# A minibinder for a Streptomycetaceae HTH luxR-type domain-containing protein

Target sequence: MAIDEHWDDVDFRILALMRDGLSDATIGRKLSRGHRTIQRRICHMMASLGVSGRFALGLKVAELNLLAGQDATGHARELTGLRQ

Starting binder, 94 residues: PSEAEREAAAQRFKELEVAAFDEIWGPMSEAARDRVDAALYGDDDDEPLPLEERARNGRVVARNLLRKSKLSPRARRLLREYIEAIKEVLRLNQ

Computed backbone of the complex, before any changes:
């Protein structure tokens, strides 16, 4: 668990939104940031975890359980409930 | 206006921003994408702009796109709805 000491709330929100299948541009709009900022943060996270590529990043995030209990908004936890 | 009303208007504004720009994003060149994002969000990548400034930026960008771009009927409708949502945000924060 030596990897999230320099990560902030925005980074965890990016990961959650990537898990939801959103593009960098849509993630940026939801977070009020440009898509290049999202790309740079994702690259930094990959370097921090020693992985190459977004699929490897996703596998590593799941392996380390970095998103337990979080969602993309920090508030909306019950996405399946929204479909009802 | 209550805090709940302001929050609902801000949420509507954000939802329409996502929908409208997702509709138009794909055909845009990379240079156009970069210009739109800079115009919407400014230069400080780590700090969001205040809500009213974001809304005014969105209105400028949306009006320019409606005037200067070939857009699908759906994209035009979404951008007009987006402008209406901006007006509500600004009205509730006067």
């Amino acid at each position: 668990m030596a990897i999230d000491e320099h990560w902030d709330d925005v980074d965890f929100r990016i990961l959650a939104l990537m898990r939801d299948g959103l593009s960098d541009a849509t993630i940026g709009r939801k977070l009020s940031r440009g898509h290049r900022t999202i790309q740079r943060r994702i690259c930094h996270m990959m370097a921090s975890l020693g992985v190459s590529g977004r699929f490897a990043l996703g596998l590593k995030v799941a392996e380390l359980n970095l998103l337990a209990g979080q969602d993309a908004t920090g508030h909306a936890r019950e996405l399946t409930g929204l479909r009802q | 206006p209550s805090e709940a009303e302001r929050e609902a208007a801000a949420q509507r504004f954000k939802e329409l921003e996502v929908a409208a720009f997702d509709e138009i994003w794909g055909p845009m060149s990379e240079a156009a994408r970069d210009r739109v994002d800079a115009a919407l969000y400014g230069d400080d990548d780590d700090e969001p702009l205040p809500l009213e400034e974001r809304a005014r930026n969105g209105r400028v960008v949306a009006r320019n796109l409606l005037r200067k771009s070939k857009l699908s009927p759906r994209a035009r409708r979404l951008l007009r709805e987006y402008i209406e949502a901006i007006k509500e945000v600004l009205r509730l924060n006067q």

The site on this LuxR-type helix-turn-helix protein was strongly basic. It comprised Ala25, Thr26, Arg29 and Lys30 on one helix, a loop of Ser32, Arg33 and Gly34, and then helical His35, Arg36, Thr37 and Arg41.

All structures and binding changes below were computed, with none measured at the bench. Each mutant was built from, and compared with, the best binder so far, called the incumbent.

## Binder helices 1 and 2 against target Arg29 to Arg36

The first mutant was F21A/E30L. Binder Phe21 had packed on target Arg29, and Glu30 had formed a salt bridge with target Arg36. The predicted verdict was strongly destabilizing for binding. No reliable pose emerged. Losing the ring, the charge pair or both could have been responsible.

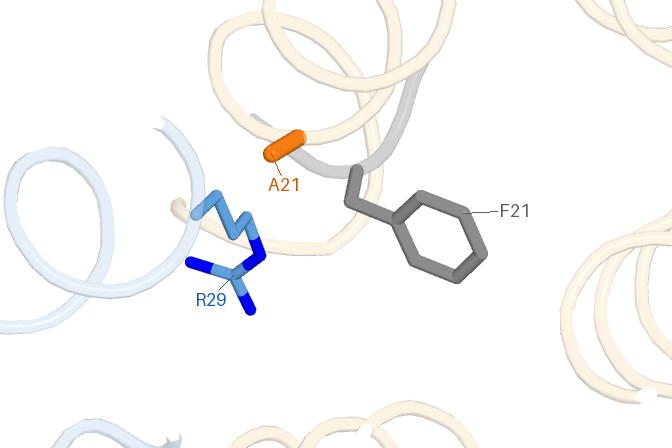
F21A beside target Arg29, with the old side chain in gray, the new in orange and target residues in blue. Dashes in these pictures mark polar contacts in a single prediction; the description keeps to bonds found in a majority of the models.

D34W/Y41K replaced Asp34, which hydrogen-bonded to target His35 and paired with Arg36, and Tyr41, which rested on target Arg29, Ser32, Arg33 and Gly34. With these mutations, the binder was predicted to grip far worse. Its placement became uncertain. Removing an acid while adding a lysine probably suited this basic surface poorly.

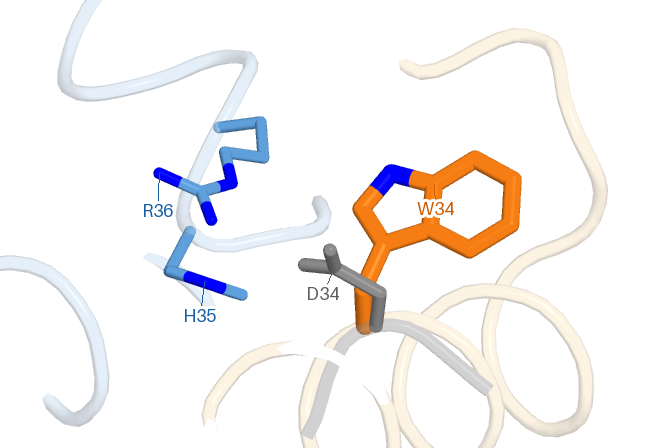
D34W near target His35 and Arg36, with the mutant laid onto the earlier pose.

F21K/D34N changed the ring against target Arg29 and the acid serving target His35 and Arg36. Swapping them in gave a much weaker binder in the prediction, with no dependable pose. Asparagine can hydrogen-bond but cannot form a salt bridge, and lysine may have repelled Arg29. The two effects could not be separated.

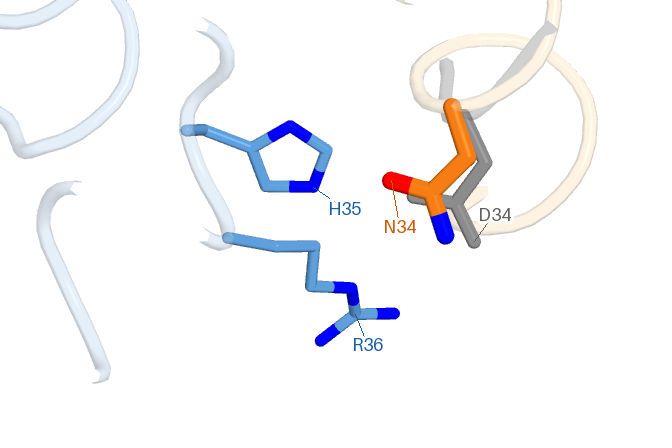
D34N near target His35 and Arg36, with the mutant superposed on the earlier pose.

V18D/R33Q altered two marginal contacts: binder Val18 grazed target Thr26, Arg29 and Lys30, and binder Arg33 brushed target His35. In their presence, predicted binding appeared diminished. Gln33 still only brushed His35, while Asp18 formed a salt bridge to target Arg29 and binder Asp46 gained one to target Arg33. However, binder Asp22, Tyr41 and Asp45 lost their packing on target Thr26, Arg29 and Thr37, respectively. The new charge pairs apparently did not make up for the looser fit.

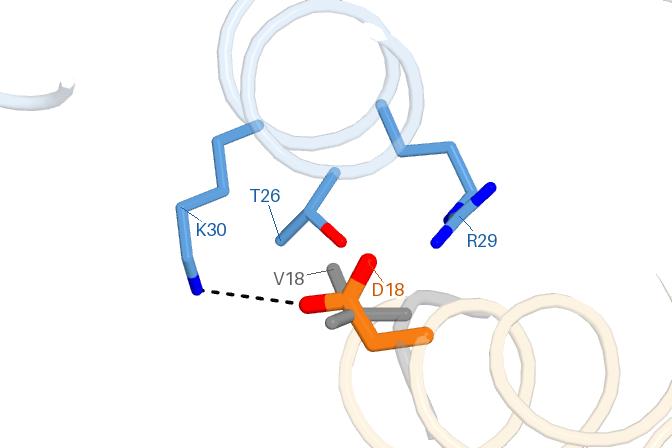
V18D with target Thr26, Arg29 and Lys30.

## The binder's aromatic side chains

F21A/Y41T removed two rings that lay against target Arg29, with Tyr41 also covering the adjoining loop. Versus the incumbent, this mutant was predicted to bind far worse. It had no well-defined pose. Aromatic faces pack well against arginine, and these short replacements probably could not reach it.

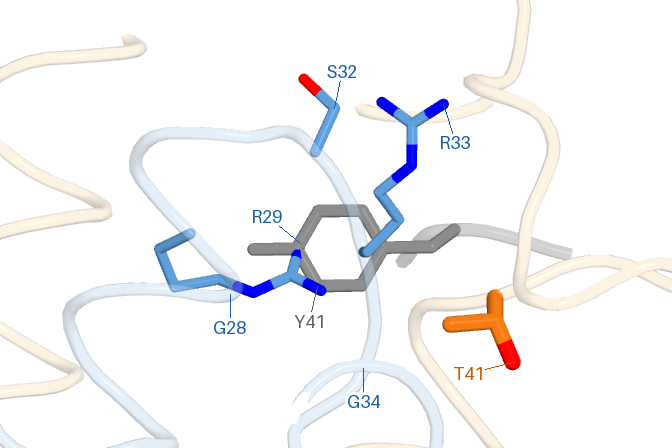
Y41T with target Gly28, Arg29, Ser32, Arg33 and Gly34.

W25Y changed only Trp25, which had packed on target Ala25, Arg29 and His35. Our calculations indicated that it disfavored complex formation. The mutant could not be placed with confidence, suggesting that a smaller aromatic could not substitute for the broad indole.

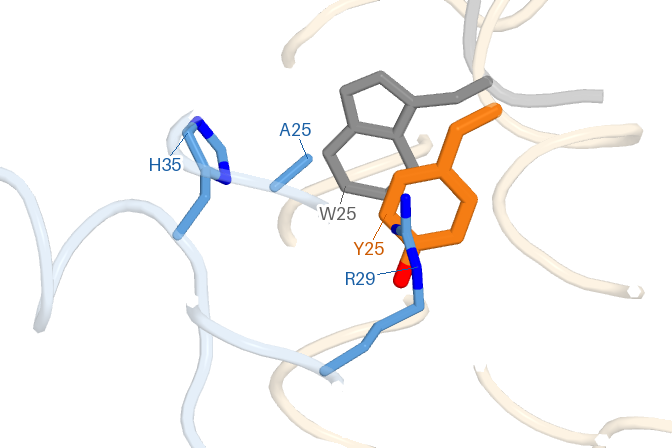
W25Y with target Ala25, Arg29 and His35.

Y41R replaced the tyrosine lying across target Arg29 and the Ser32–Gly34 loop. The computed verdict was strongly destabilizing for binding, and no trustworthy pose remained. This single mutation showed that position 41 mattered by itself. Like lysine and threonine before it, arginine lacked the ring, and its charge may also have repelled the target's arginines.

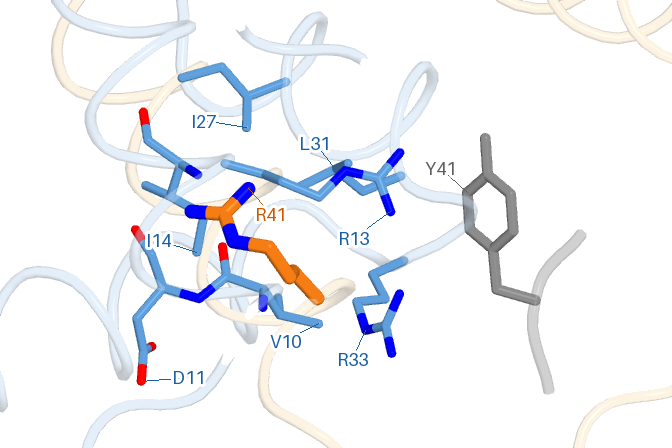
Y41R, with the mutant overlaid on the earlier pose, shown with target Val10, Asp11, Arg13, Ile14, Ile27, Leu31 and Arg33.

## The binder's periphery and central face

P50S/R76Q changed a loop proline and a helix 4 arginine, neither in steady contact with the target. With this pair, the binder was predicted to grip better, and it became the incumbent. Neither new residue made steady contact either, but the interface shifted. Binder Asp45 exchanged its salt bridge to target Arg40 for bridges to target Arg33 and Arg41, and binder Arg54 gained a hydrogen bond to target Ser32. Binder Tyr41 lost its packing on target Gly34, and Asp46 its bridge to target Arg41. A freer loop or a lower positive charge may have helped, but neither mutation was tested alone.

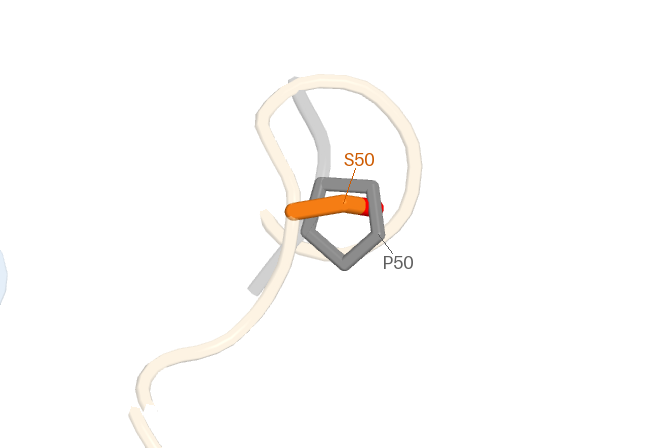
P50S, with no target residue near enough to draw.

D22N/R33L replaced Asp22, which hydrogen-bonded to target Thr26 and paired with Arg29, and binder Arg33, at the fringe of target His35. The swap left a far weaker binder by prediction, without a credible pose. Loss of the Asp22 charge was a plausible cause, though Leu33 may have contributed.

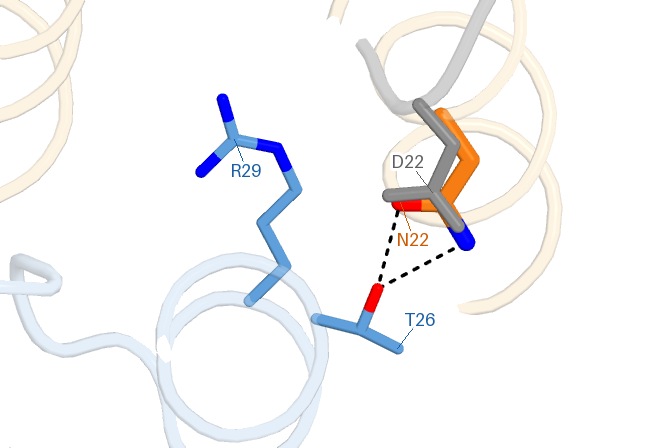
D22N with target Thr26 and Arg29.

F21A/D22E changed neighbors that both engaged target Arg29, with Asp22 also bonding to target Thr26. In their presence, modelled binding appeared greatly diminished, and the pose was unresolved. Keeping a negative charge at 22 was not enough here, but with Phe21 also gone, glutamate itself could not be judged.

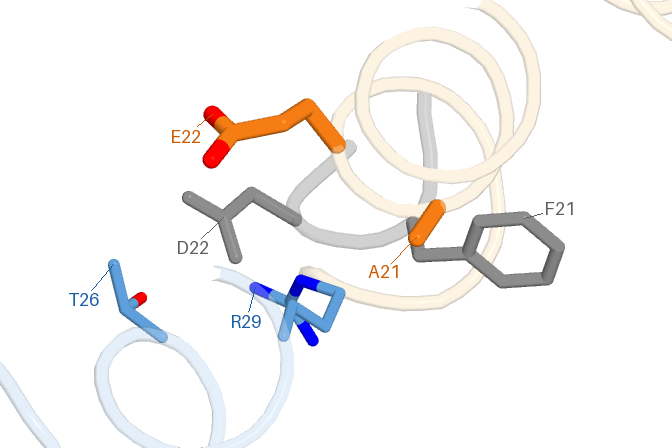
D22E and F21A with target Thr26 and Arg29.

A31D altered a helix 2 alanine that had no lasting target contact. Versus the incumbent, it was predicted to bind about equally well, and it was not kept. Asp31 found no steady partner, suggesting that extra negative charge did little at this position.

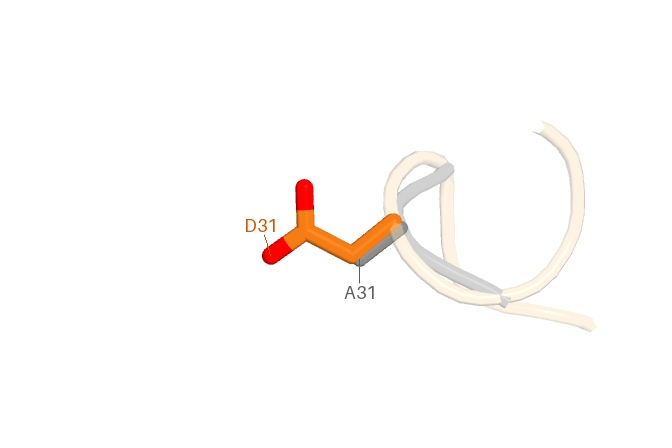
A31D, with no target residue close enough to show.

F21L/D37S replaced the ring on target Arg29 and Asp37, which packed on target Gly34 and hydrogen-bonded to both the backbone and side chain of His35. Our calculations indicated that the pair strongly disfavored complex formation. Leu21 still packed on Arg29 and Ser37 still bonded to His35, but the backbone bond and Gly34 packing were gone. A shorter reach at 37 or the missing ring at 21 could have explained the drop.

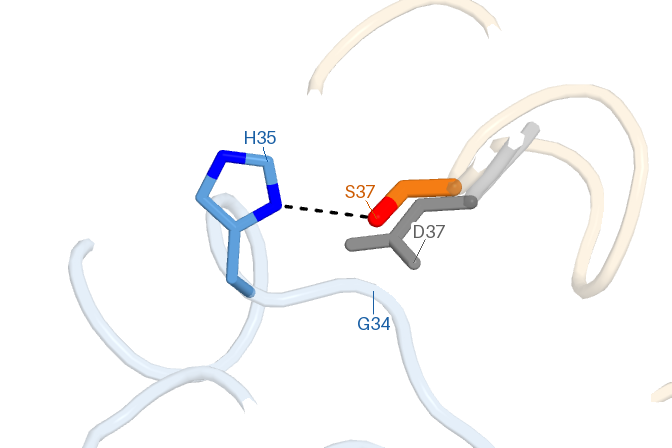
D37S with target Gly34 and His35.

W25D put an acid in place of the tryptophan that had lain against target Ala25, Arg29 and His35. The predicted verdict was destabilizing for binding. Binder Asp25 and Asp37 both formed salt bridges to target Arg29, while Asp22 lost its own. Binder Val18 and Arg33 gained packing on target Lys30 and His35, respectively. As with tyrosine, the missing indole surface was the likely cost, and rearranged charge pairs did not repay it.

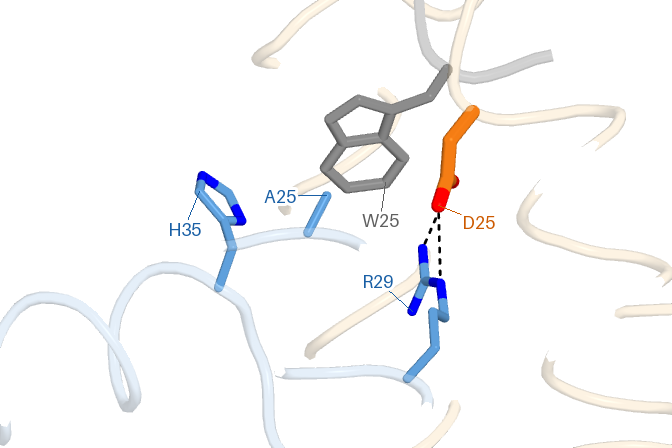
W25D with target Ala25, Arg29 and His35.

## The binder's flanks and the target's Ser32–Gly34 loop

P27S changed a helix 1 proline that made no steady target contact. With it, the binder was predicted to grip better, and the mutant became the incumbent. Ser27 also stayed clear of the target, so contacts did not explain the gain. Removing proline may have eased the backbone near binder Trp25.

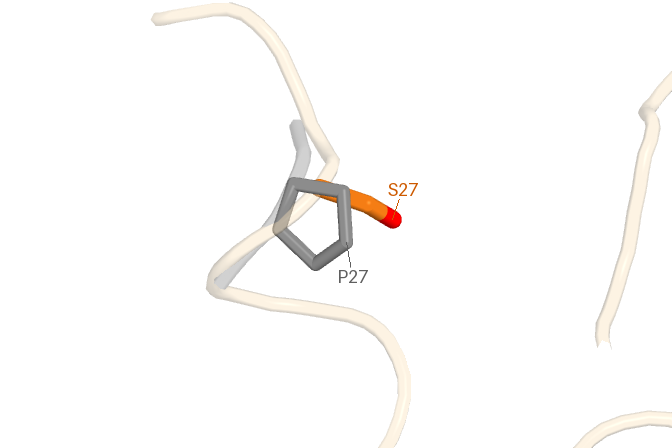
P27S, with no target residue within drawing range.

R54Q replaced a helix 3 arginine that packed on and hydrogen-bonded to target Ser32. Swapping in glutamine gave a stronger predicted binder, which took over as incumbent. Gln54 kept the hydrogen bond without the packing. Binder Lys14 now packed on target Arg29 and hydrogen-bonded to its backbone and to Ser32. A smaller, neutral residue may have made room for Lys14 and reduced repulsion.

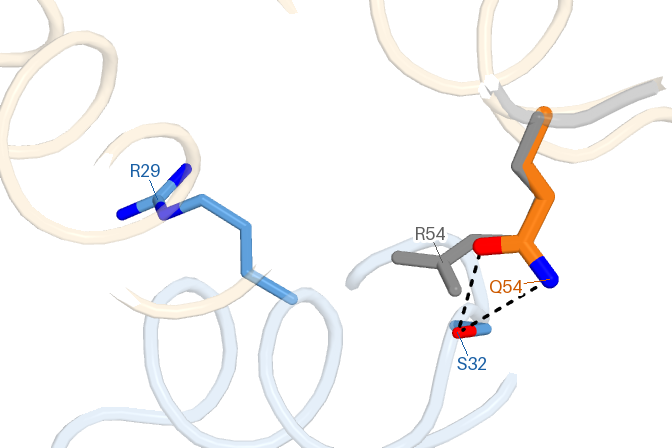
R54Q with target Arg29 and Ser32.

D45E/R56Q changed Asp45, which bridged to target Arg33 and Arg41, made a backbone hydrogen bond to Arg33 and packed on Thr37. Binder Arg56 had no steady contact. In the presence of both mutations, predicted binding appeared essentially unaffected, and the incumbent stayed. Gln56 made no steady contact, and Glu45 paired with target Arg40 instead. Binder Asp44 took over the backbone bond to target Arg33, packed on it and bonded to the Gly34 backbone. The acidic loop seemed able to compensate by changing partners.

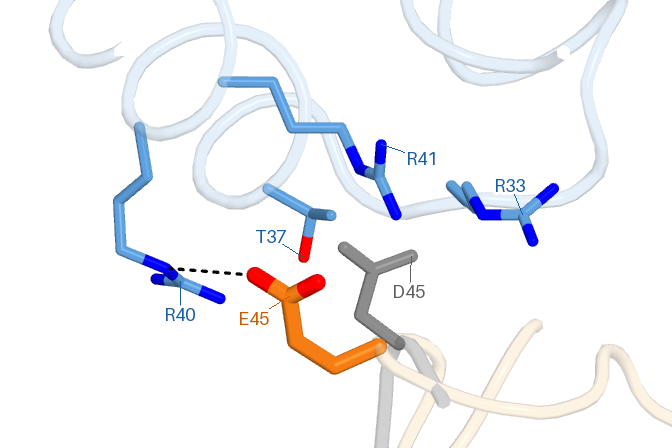
D45E with target Arg33, Thr37, Arg40 and Arg41.

W25A/P48D replaced Trp25, by then packed on target Ala25 and His35, and Pro48, which rested on target Arg33. Versus the incumbent, the mutant was predicted to bind far worse. Ala25 of the binder made no steady contact, while Asp48 formed a salt bridge to target Arg33. Binder Asp34 gained packing on target Arg36, and Lys14 lost its packing on target Arg29. Losing the indole again probably hurt, though P48D may have shared the blame.

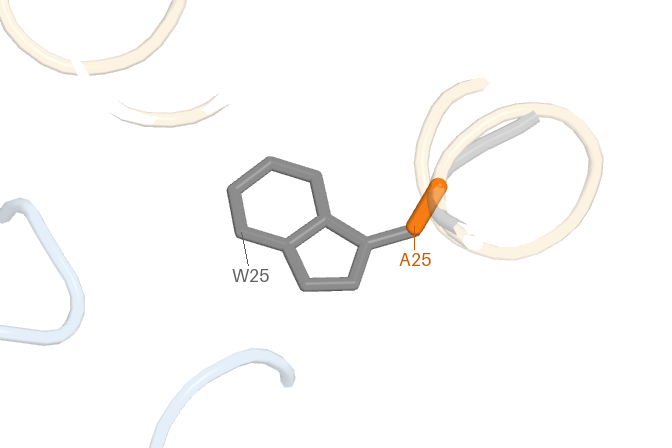
W25A, with the old binder laid onto the new pose and no target residue near enough to draw.

## The interface as a whole

The best design carried P27S/P50S/R54Q/R76Q. It was predicted to bind far better than the starting binder, with a confidently modelled interface.

Final sequence: PSEAEREAAAQRFKELEVAAFDEIWGSMSEAARDRVDAALYGDDDDEPLSLEEQARNGRVVARNLLRKSKLSPRAQRLLREYIEAIKEVLRLNQ

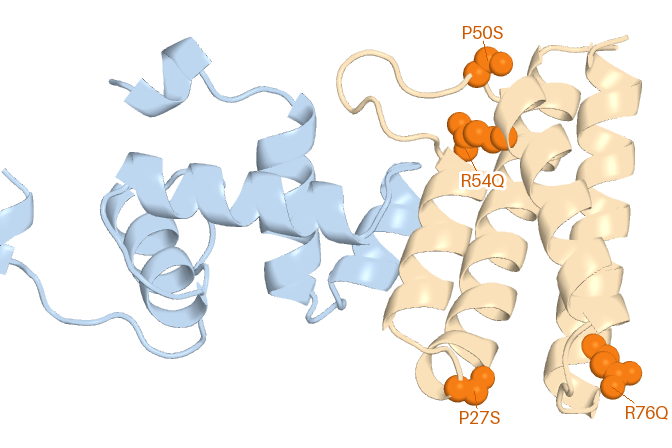
The final complex, with the target in pale blue, the binder in pale orange and side chains that differ from the start as orange spheres.

The predictions favored large aromatics against target Ala25 to His35. Binder Trp25 and Tyr41 had support from single mutations, whereas Phe21 was only changed in pairs. They also favored, again on paired evidence, keeping binder Asp22 for target Thr26 and Arg29, Glu30 and Asp34 for Arg36, and Asp37 for His35. An acidic loop around binder position 45 suited target Arg33 and Arg41, and neutral, polar Gln54 suited target Ser32 with binder Lys14 alongside. Outside the contact face, the predictions favored serine at 27 and the Ser50/Gln76 pair. They argued against shrinking the aromatics, placing positive charge at 41 or trading packing for additional salt bridges.